# Mutations in a minibinder against peptide-methionine (S)-S-oxide reductase

Our target is peptide-methionine (S)-S-oxide reductase from Flavobacteriaceae: MKKVFKVGFGGGCHWCTEAVFMALKGVEKVEQGYISPKENPTNFSEAVIVHYFPGVIELKDLVAVHLDTHRSTENHSMRNKYRSGIYYFKKSDKQTLVDIINEEQQNFDNPLITAILPFGAFKSSEERFHRYYFNDMEKPFCKTHIAPKIKLLKEKYAKHLSSSVL

Our starting binder is: SEEERQELLKEIDEKLKEVDKFYKDVMKQLKEKGLDTEENKKKMKKAYKKAKSEIKKIKKNIDNVFEAKVQLKEADYAFNVVAIYLLAQQ

The predicted pose of the binder on its target:
């Protein structure tokens, strides 16, 4: 009935990335796992696939959230594990993402290192890892590494927050 | 299962080697960036020792394979975050 679009995001631990996008209104579901780009289909990195309803939340809003909730200007040694990337499923989304990233760059003092990549393949993580944050928010990992990102969403992206996060 | 347990033991051993290599890579990068102050080296060494200790403890005390996998990823990520913070200083 309502049309659902897809986009992939990587850039940090996929438990953290999952929690960020699950907190957003208009996100239908988040698949936790690993994504490889089309040009290198065996090179998997921690990521999520976000399923969303356009008109409730837009691709530009999802991108803005992603860039603010991981260190999107820092090329560090962990990028082999946590490739900073946005993965498009439709070729027409490539230019849209390029335009969004160019606009977002004005909000960052250093160059964005987040790559725009064609989706290649996805490997789901084990089902028991899914919904990690929302299964036990009181774990030290969640308080230290995830809760600050949720706080940032409450402060900067409140209009996009799901009521269940409040 | 015992098969899952043996796979986890391999993963833990591989992670310990990865932690050693990552520590060396980060220390090299700190030096290349001129960030290898005594304070930063001490912080990184402390994080390295903590990660090694926690992962070795997980290896010795596997009661539940799933919980051990969770603990391993938590320990690894906590170590990685210290490195990211130190390398991001300017």
């Amino acid at each position: 009935m309502k049309k659902v679009f897809k986009v992939g995001f990587g850039g940090g631990c996929h438990w953290c990335t999952e929690a960020v996008f699950m907190a957003l209104k208009g996100v239908e579901k988040v698949e936790q796992g690993y994504i490889s780009p089309k040009e290198n289909p065996t090179n998997f990195s921690e990521a999520v696939i976000v399923h969303y309803f356009p008109g409730v939340i837009e691709l530009k809003d999802l991108v803005a959230v992603h860039l603010d909730t991981h260190r999107s200007t820092e090329n560090h040694s962990m990028r082999n594990k946590y490739r900073s990337g946005i993965y498009y499923f439709k070729k027409s989304d490539k230019q849209t993402l390029v335009d969004i990233i160019n606009e977002e760059q004005q909000n960052f003092d250093n160059p964005l290192i987040t790559a725009i990549l064609p989706f290649g393949a996805f490997k789901s993580s084990e089902e028991r890892f899914h919904r990690y944050y929302f299964n036990d928010m009181e774990k030290p990992f969640c308080k230290t590494h995830i809760a600050p990102k949720i706080k940032l969403l409450k402060e900067k992206y409140a209009k996009h927050l799901s009521s269940s996060v409040l | 299962s015992e098969e899952e347990r043996q796979e986890l033991l391999k993963e833990i051993d591989e992670k310990l080697k990865e932690v050693d290599k990552f520590y060396k890579d980060v220390m090299k990068q700190l030096k290349e960036k001129g960030l290898d102050t005594e304070e930063n080296k001490k912080k990184m060494k402390k994080a390295y020792k903590k990660a090694k200790s926690e992962i070795k403890k997980i290896k010795k005390n596997i009661d539940n394979v799933f919980e051990a996998k969770v603990q391993l990823k938590e320990a690894d990520y906590a170590f990685n975050v210290v490195a990211i913070y130190l390398l991001a200083q300017q």

The structures and binding effects we discuss are model predictions, so experiments might show something different.

1. Carrying K69E/I84L, the modelled complex appears less stable than our first running best, the starting design. In that design's third helix, Lys69 forms a salt bridge with target Glu126, and Ile84 rests against target His76 and Met78. The variant cannot be placed reliably. Repulsion from Glu126 is plausible, but we cannot separate the two mutations.

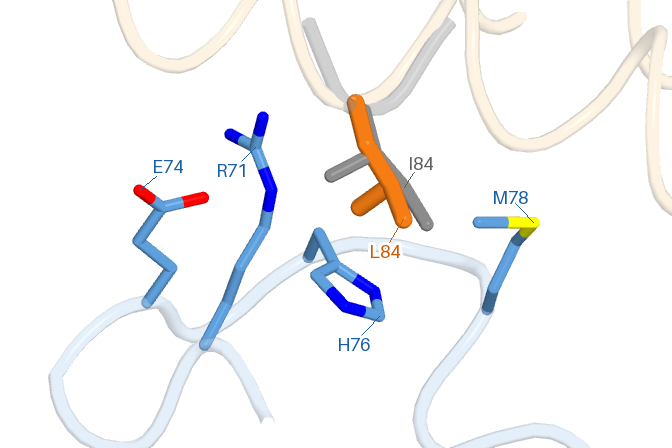
I84L near target Arg71, Glu74, His76 and Met78, with the old side chain gray, the new one orange and the target's residues blue. The close-ups each come from a single predicted structure, whose polar contacts are dashed; a bond that most other predictions lack is treated as absent in the text.

2. If we apply F22D, binding is predicted to go up. In the first helix, Phe22 lies against target Met78. Aspartate keeps that contact and adds a salt bridge to target Lys81, which probably explains the gain. Hydrogen bonds also appear from binder Gln29 to the backbone of target Ser77, and from binder Asn80 to target Lys81 and Tyr82. This variant becomes the running best.

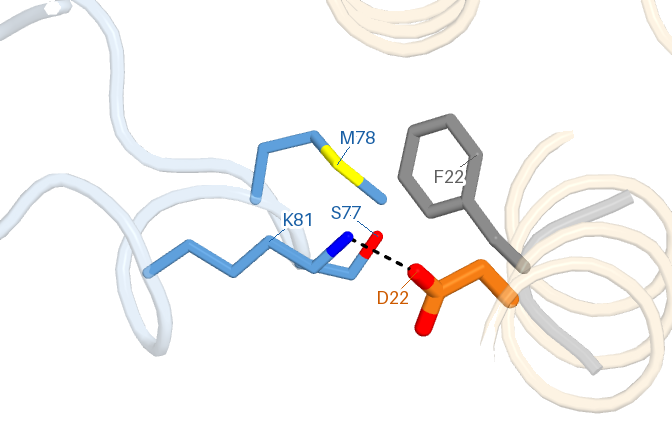
F22D beside target Ser77, Met78 and Lys81.

3. K73N/Y77F is predicted to be detrimental to binding. In the third helix, asparagine at 73 still touches target Trp15 but loses lysine's salt bridge to Glu46. Phenylalanine at 77 keeps tyrosine's contacts with target Cys13, Tyr82, Phe141 and His145, and adds Cys16. Either the lost charge or the lost hydroxyl could matter, and we keep neither mutation.

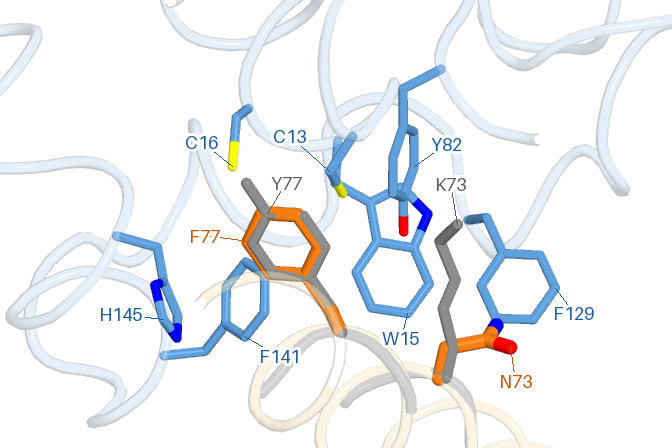
K73N/Y77F among target Cys13, Trp15, Tyr82, Phe141 and His145.

4. With E74M, the predicted complex looks less stable than the running best. Binder Glu74 lies against target Trp15 and Phe141, hydrogen-bonds to Tyr132 and pairs with Lys139. Methionine only grazes Trp15 and Tyr132, so it may simply fit poorly here. Glutamate stays.

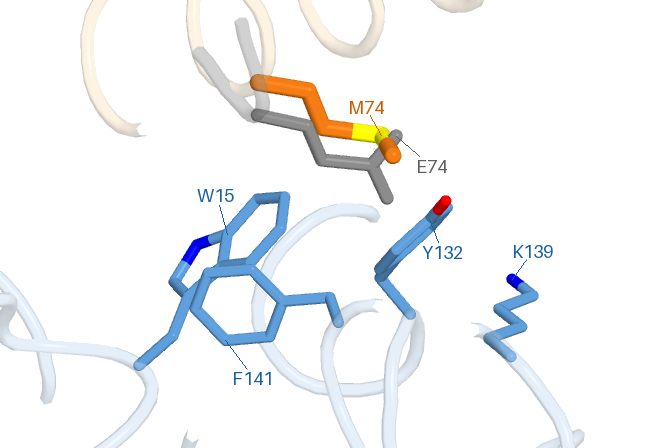
E74M with target Trp15, Tyr132, Lys139 and Phe141.

5. Now take E74D: we expect binding to go down. Aspartate has the same charge but is one carbon shorter, and it holds on to target Phe141 alone. Binder Asp22 also slips off target Met78. Charge by itself is evidently not enough, so we again keep glutamate.

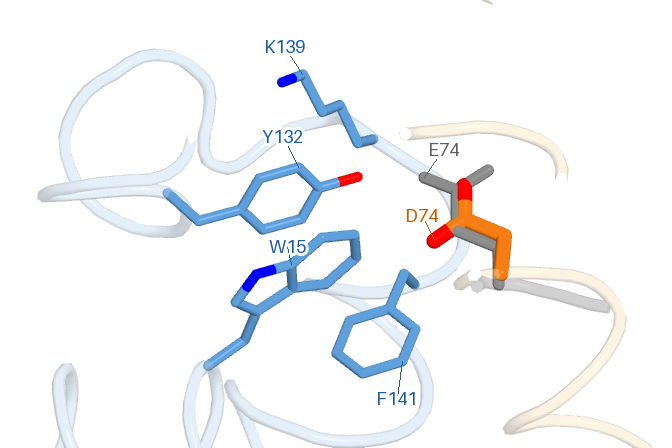
E74D with target Trp15, Tyr132, Lys139 and Phe141.

6. Applied at the same position, E74W is predicted to be severely detrimental. No trustworthy arrangement of the complex emerges, and we discard the variant. The indole ring may be too bulky for the space glutamate occupies between target Trp15 and Phe141.

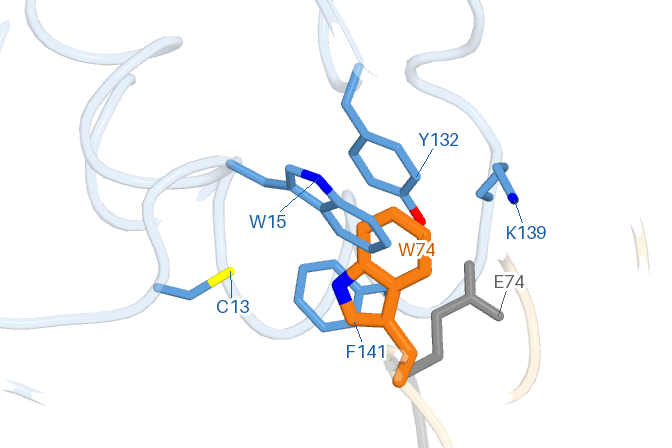
E74W laid onto the earlier design's pose, near target Trp15, Tyr132, Lys139 and Phe141.

7. Carrying K69Y/I84M, the modelled complex appears about as stable as the running best. Tyr69 gives up the salt bridge to target Glu126, but escapes the like charge of Arg128 and leans on Phe129. Met84 adds target Tyr82 to isoleucine's contacts, and binder Lys73 gains a hydrogen bond to target His14. Gains and losses may cancel, and the running best stands.

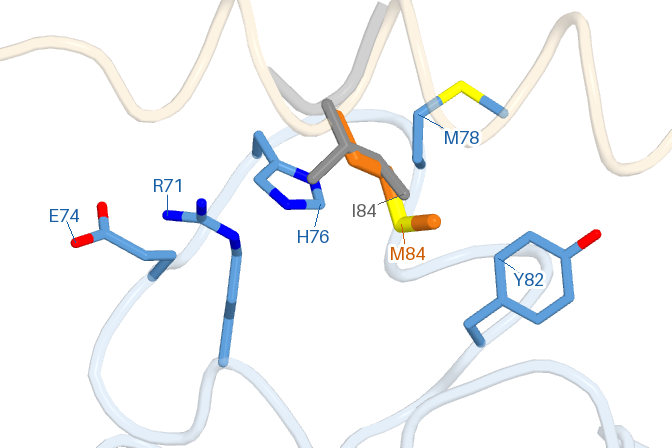
I84M near target His76, Met78 and Tyr82.

8. If we introduce K73H/N80F, predicted binding falls. His73 trades the salt bridge with target Glu46 for a hydrogen bond. Phe80, further along the third helix, covers target His76, Met78 and Tyr82 but gives up asparagine's hydrogen bonds. Binder Glu74 also loses target Trp15 and Lys139. We cannot apportion the cost, and we drop the pair.

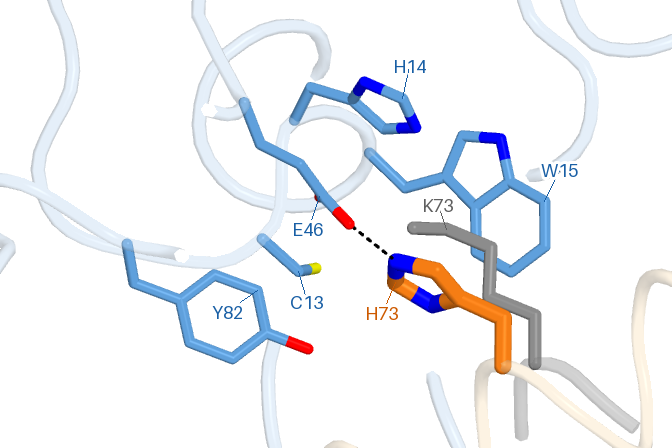
K73H near target Cys13, Trp15 and Glu46.

9. E74I is predicted to be roughly neutral for binding. Isoleucine touches only target Trp15, so glutamate's hydrogen bond and salt bridge cannot be indispensable. The contacts do not explain why it fares better than methionine or aspartate. With nothing gained, glutamate remains.

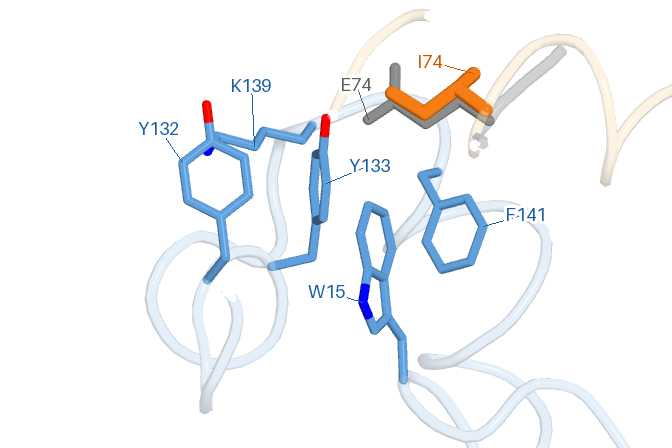
E74I with target Trp15, Tyr132, Lys139 and Phe141.

10. With N80F/I84D, the predicted complex appears far more stable than the running best. Phe80 lies on target Met78 and Tyr82, again without asparagine's hydrogen bonds. Where isoleucine offered only nonpolar contact, Asp84 forms salt bridges with target Arg71 and Arg79 and a hydrogen bond to His76. Binder Val26 also settles onto target Met78. An acid suits this basic patch, though the gain belongs to the pair, which joins F22D in the new running best.

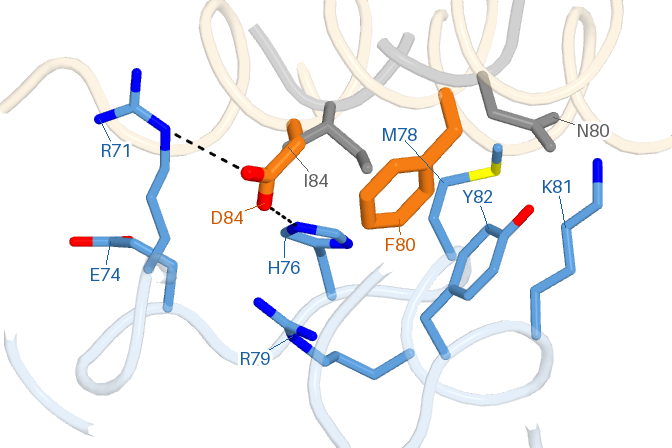
N80F/I84D among target Arg71, His76, Met78, Arg79 and Tyr82.

11. Apply F66V/K73R, and binding is expected to weaken. Val66, in the third helix, still meets target Arg128 and Phe129, while Arg73 preserves lysine's contacts with Trp15 and Glu46. Binder Glu74 loses touch with target Trp15, but otherwise the contacts offer little explanation. We carry neither mutation forward.

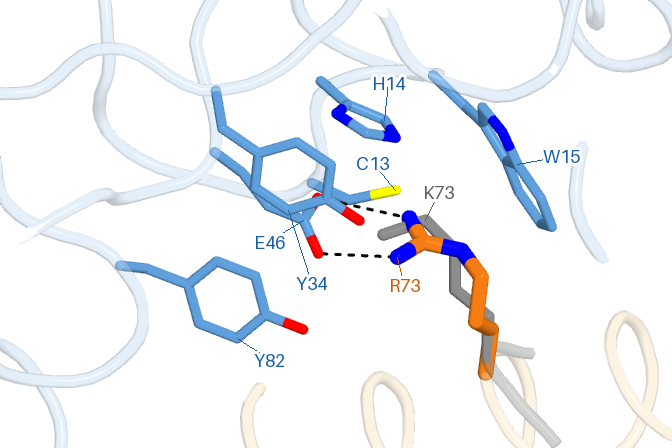
K73R near target Trp15 and Glu46.

12. F80K is predicted to be strongly detrimental. Lysine keeps target Met78 but loses Tyr82. Binder Asp22 and Val26 both come away from Met78, and Asp22 loses its salt bridge to target Lys81. The ring probably supports this whole cluster, while a positive charge may be unwelcome in so basic a region. Phe80 stays.

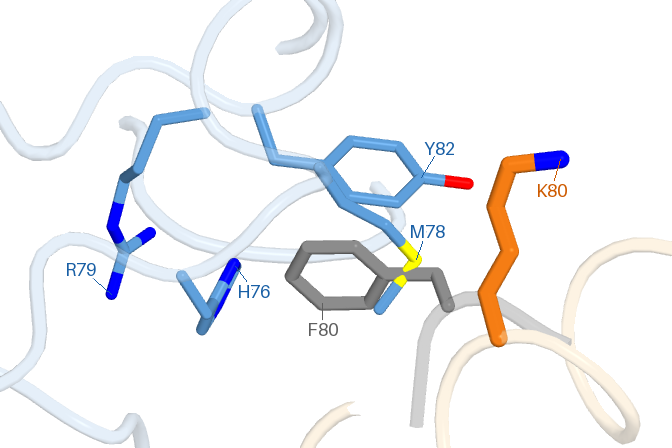
F80K near target His76, Met78, Arg79 and Tyr82.

13. Carrying K15G/K17E, the modelled complex seems about as stable as the running best. In the first helix, glycine removes the positive charge that binder Lys15 holds near target Lys81. Position 17 makes no lasting contact before or after. These sites appear peripheral, and we leave them unchanged.

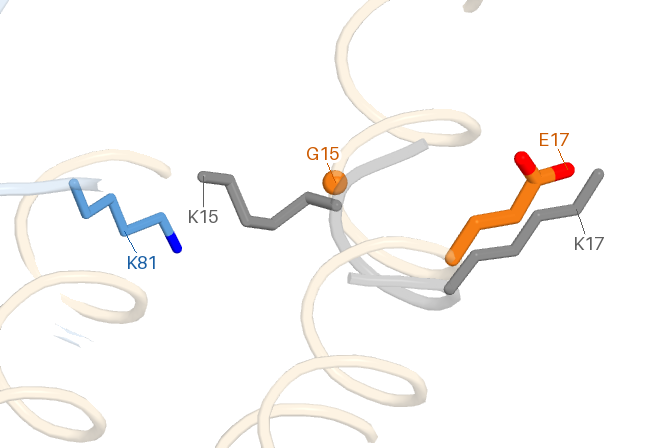
K15G/K17E with target Lys81.

14. If we apply K15W/Y77L, predicted binding drops sharply. Binder Trp15 finds no stable partner. Leu77 keeps target Cys13, Tyr82 and Phe141 but loses Gly12, Cys16 and His145. The salt bridges from binder Glu74 to target Lys139 and from binder Asp84 to target Arg79 also vanish. An underfilled pocket at 77 is the likelier cause, though neither mutation is tested alone. We reject the pair.

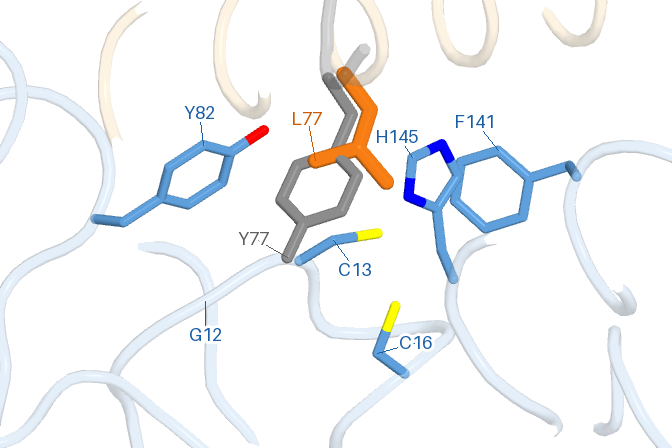
Y77L among target Gly12, Cys13, Cys16, Tyr82, Phe141 and His145.

15. On its own, K73H is predicted to be about neutral. Histidine touches target Cys13, Trp15 and Glu46, and its hydrogen bond to Glu46 apparently compensates for lysine's salt bridge. N80F is already present here, so the setback in variant 8 may depend on context, perhaps on having isoleucine at 84. We keep Lys73.

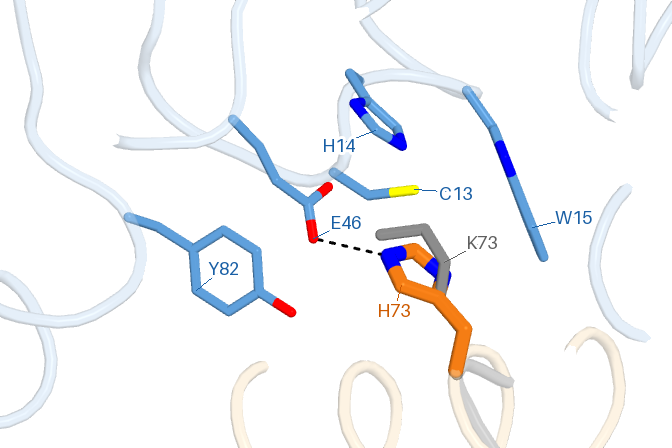
K73H with target Cys13, Trp15 and Glu46.

16. With D22S/V81R, the predicted complex looks less stable than the running best. Ser22 loses the salt bridge to target Lys81 and only brushes Met78. Binder Arg81 retains valine's contact with target His145 but brings a positive charge near Arg71. Both changes look electrostatically unfavorable, and neither is kept.

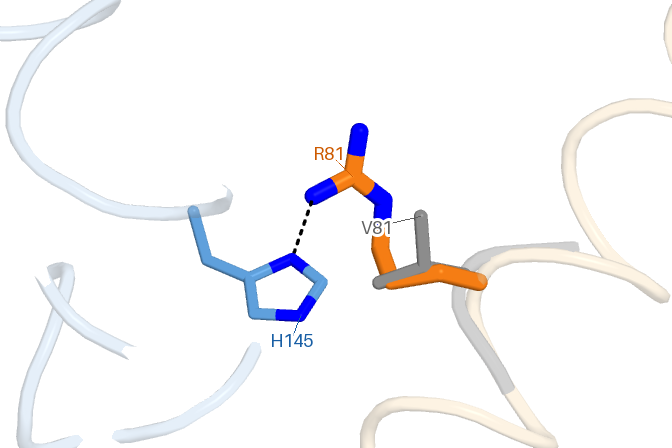
V81R beside target His145.

17. If we make F66W/K73F, binding is expected to go down. Trp66 adds target Glu126 to phenylalanine's contacts, while Phe73 stays on Trp15 but has no polar group for Glu46. Binder Ala88 also leaves target Arg71. Losing Glu46 may contribute, although the mutations are not separated. The running best stands.

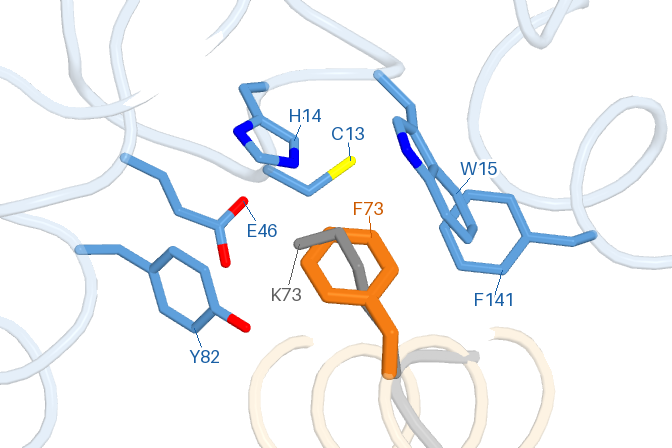
K73F near target Trp15 and Glu46.

18. A88G is predicted to be essentially neutral. Near the end of the third helix, Ala88 rests on the target's Arg71 and Glu74, which glycine hardly reaches. The methyl group seems to contribute little, and alanine stays.

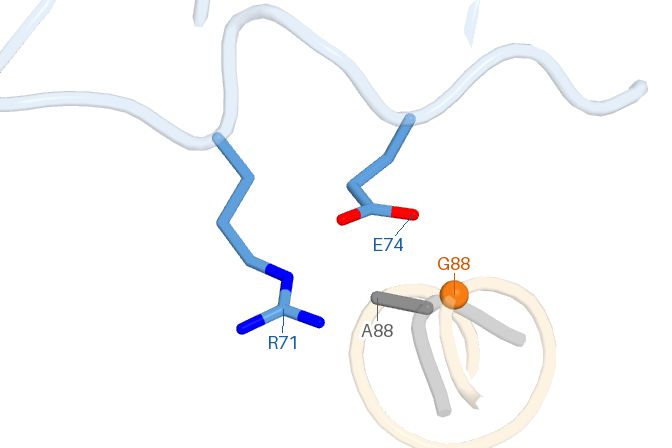
A88G beside target Arg71 and Glu74.

Our best design overall is variant 10, which carries F22D/N80F/I84D and is predicted to bind far better than the start: SEEERQELLKEIDEKLKEVDKDYKDVMKQLKEKGLDTEENKKKMKKAYKKAKSEIKKIKKNIDNVFEAKVQLKEADYAFFVVADYLLAQQ

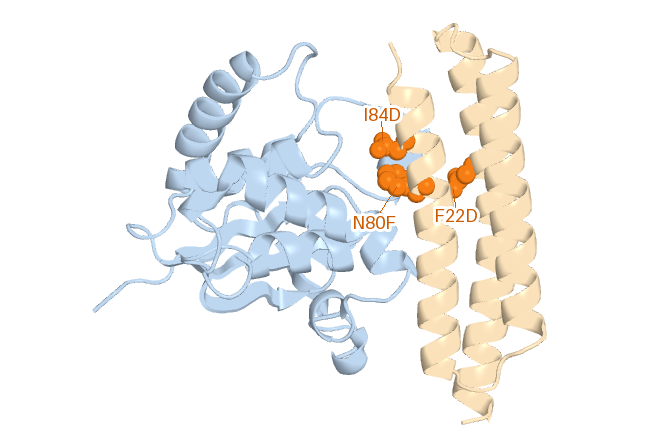
The final complex, with the target pale blue, the binder pale orange and the side chains that differ from the start as orange spheres.

So what does this target want? The predictions favor acids facing its basic residues, with binder Asp22 at target Lys81 and binder Asp84 at target Arg71 and Arg79. Alongside them, they favor a phenylalanine at binder position 80, against target Met78 and Tyr82.

They also favor keeping the rest of the third helix's binding face. Tyr77 fills the pocket around target Cys13, Phe141 and His145. Position 73 does well with lysine or histidine, each making a polar contact to target Glu46. Position 74 accepts glutamate or isoleucine, and no replacement tried improves on Phe66 against target Arg128 and Phe129.

What should we avoid? The predictions argue against lysine at 80 and against methionine, aspartate and especially tryptophan at 74. More tentatively, since the evidence comes from paired mutations, they discourage a smaller side chain at 77, a positive charge at 81 and an acid at 69.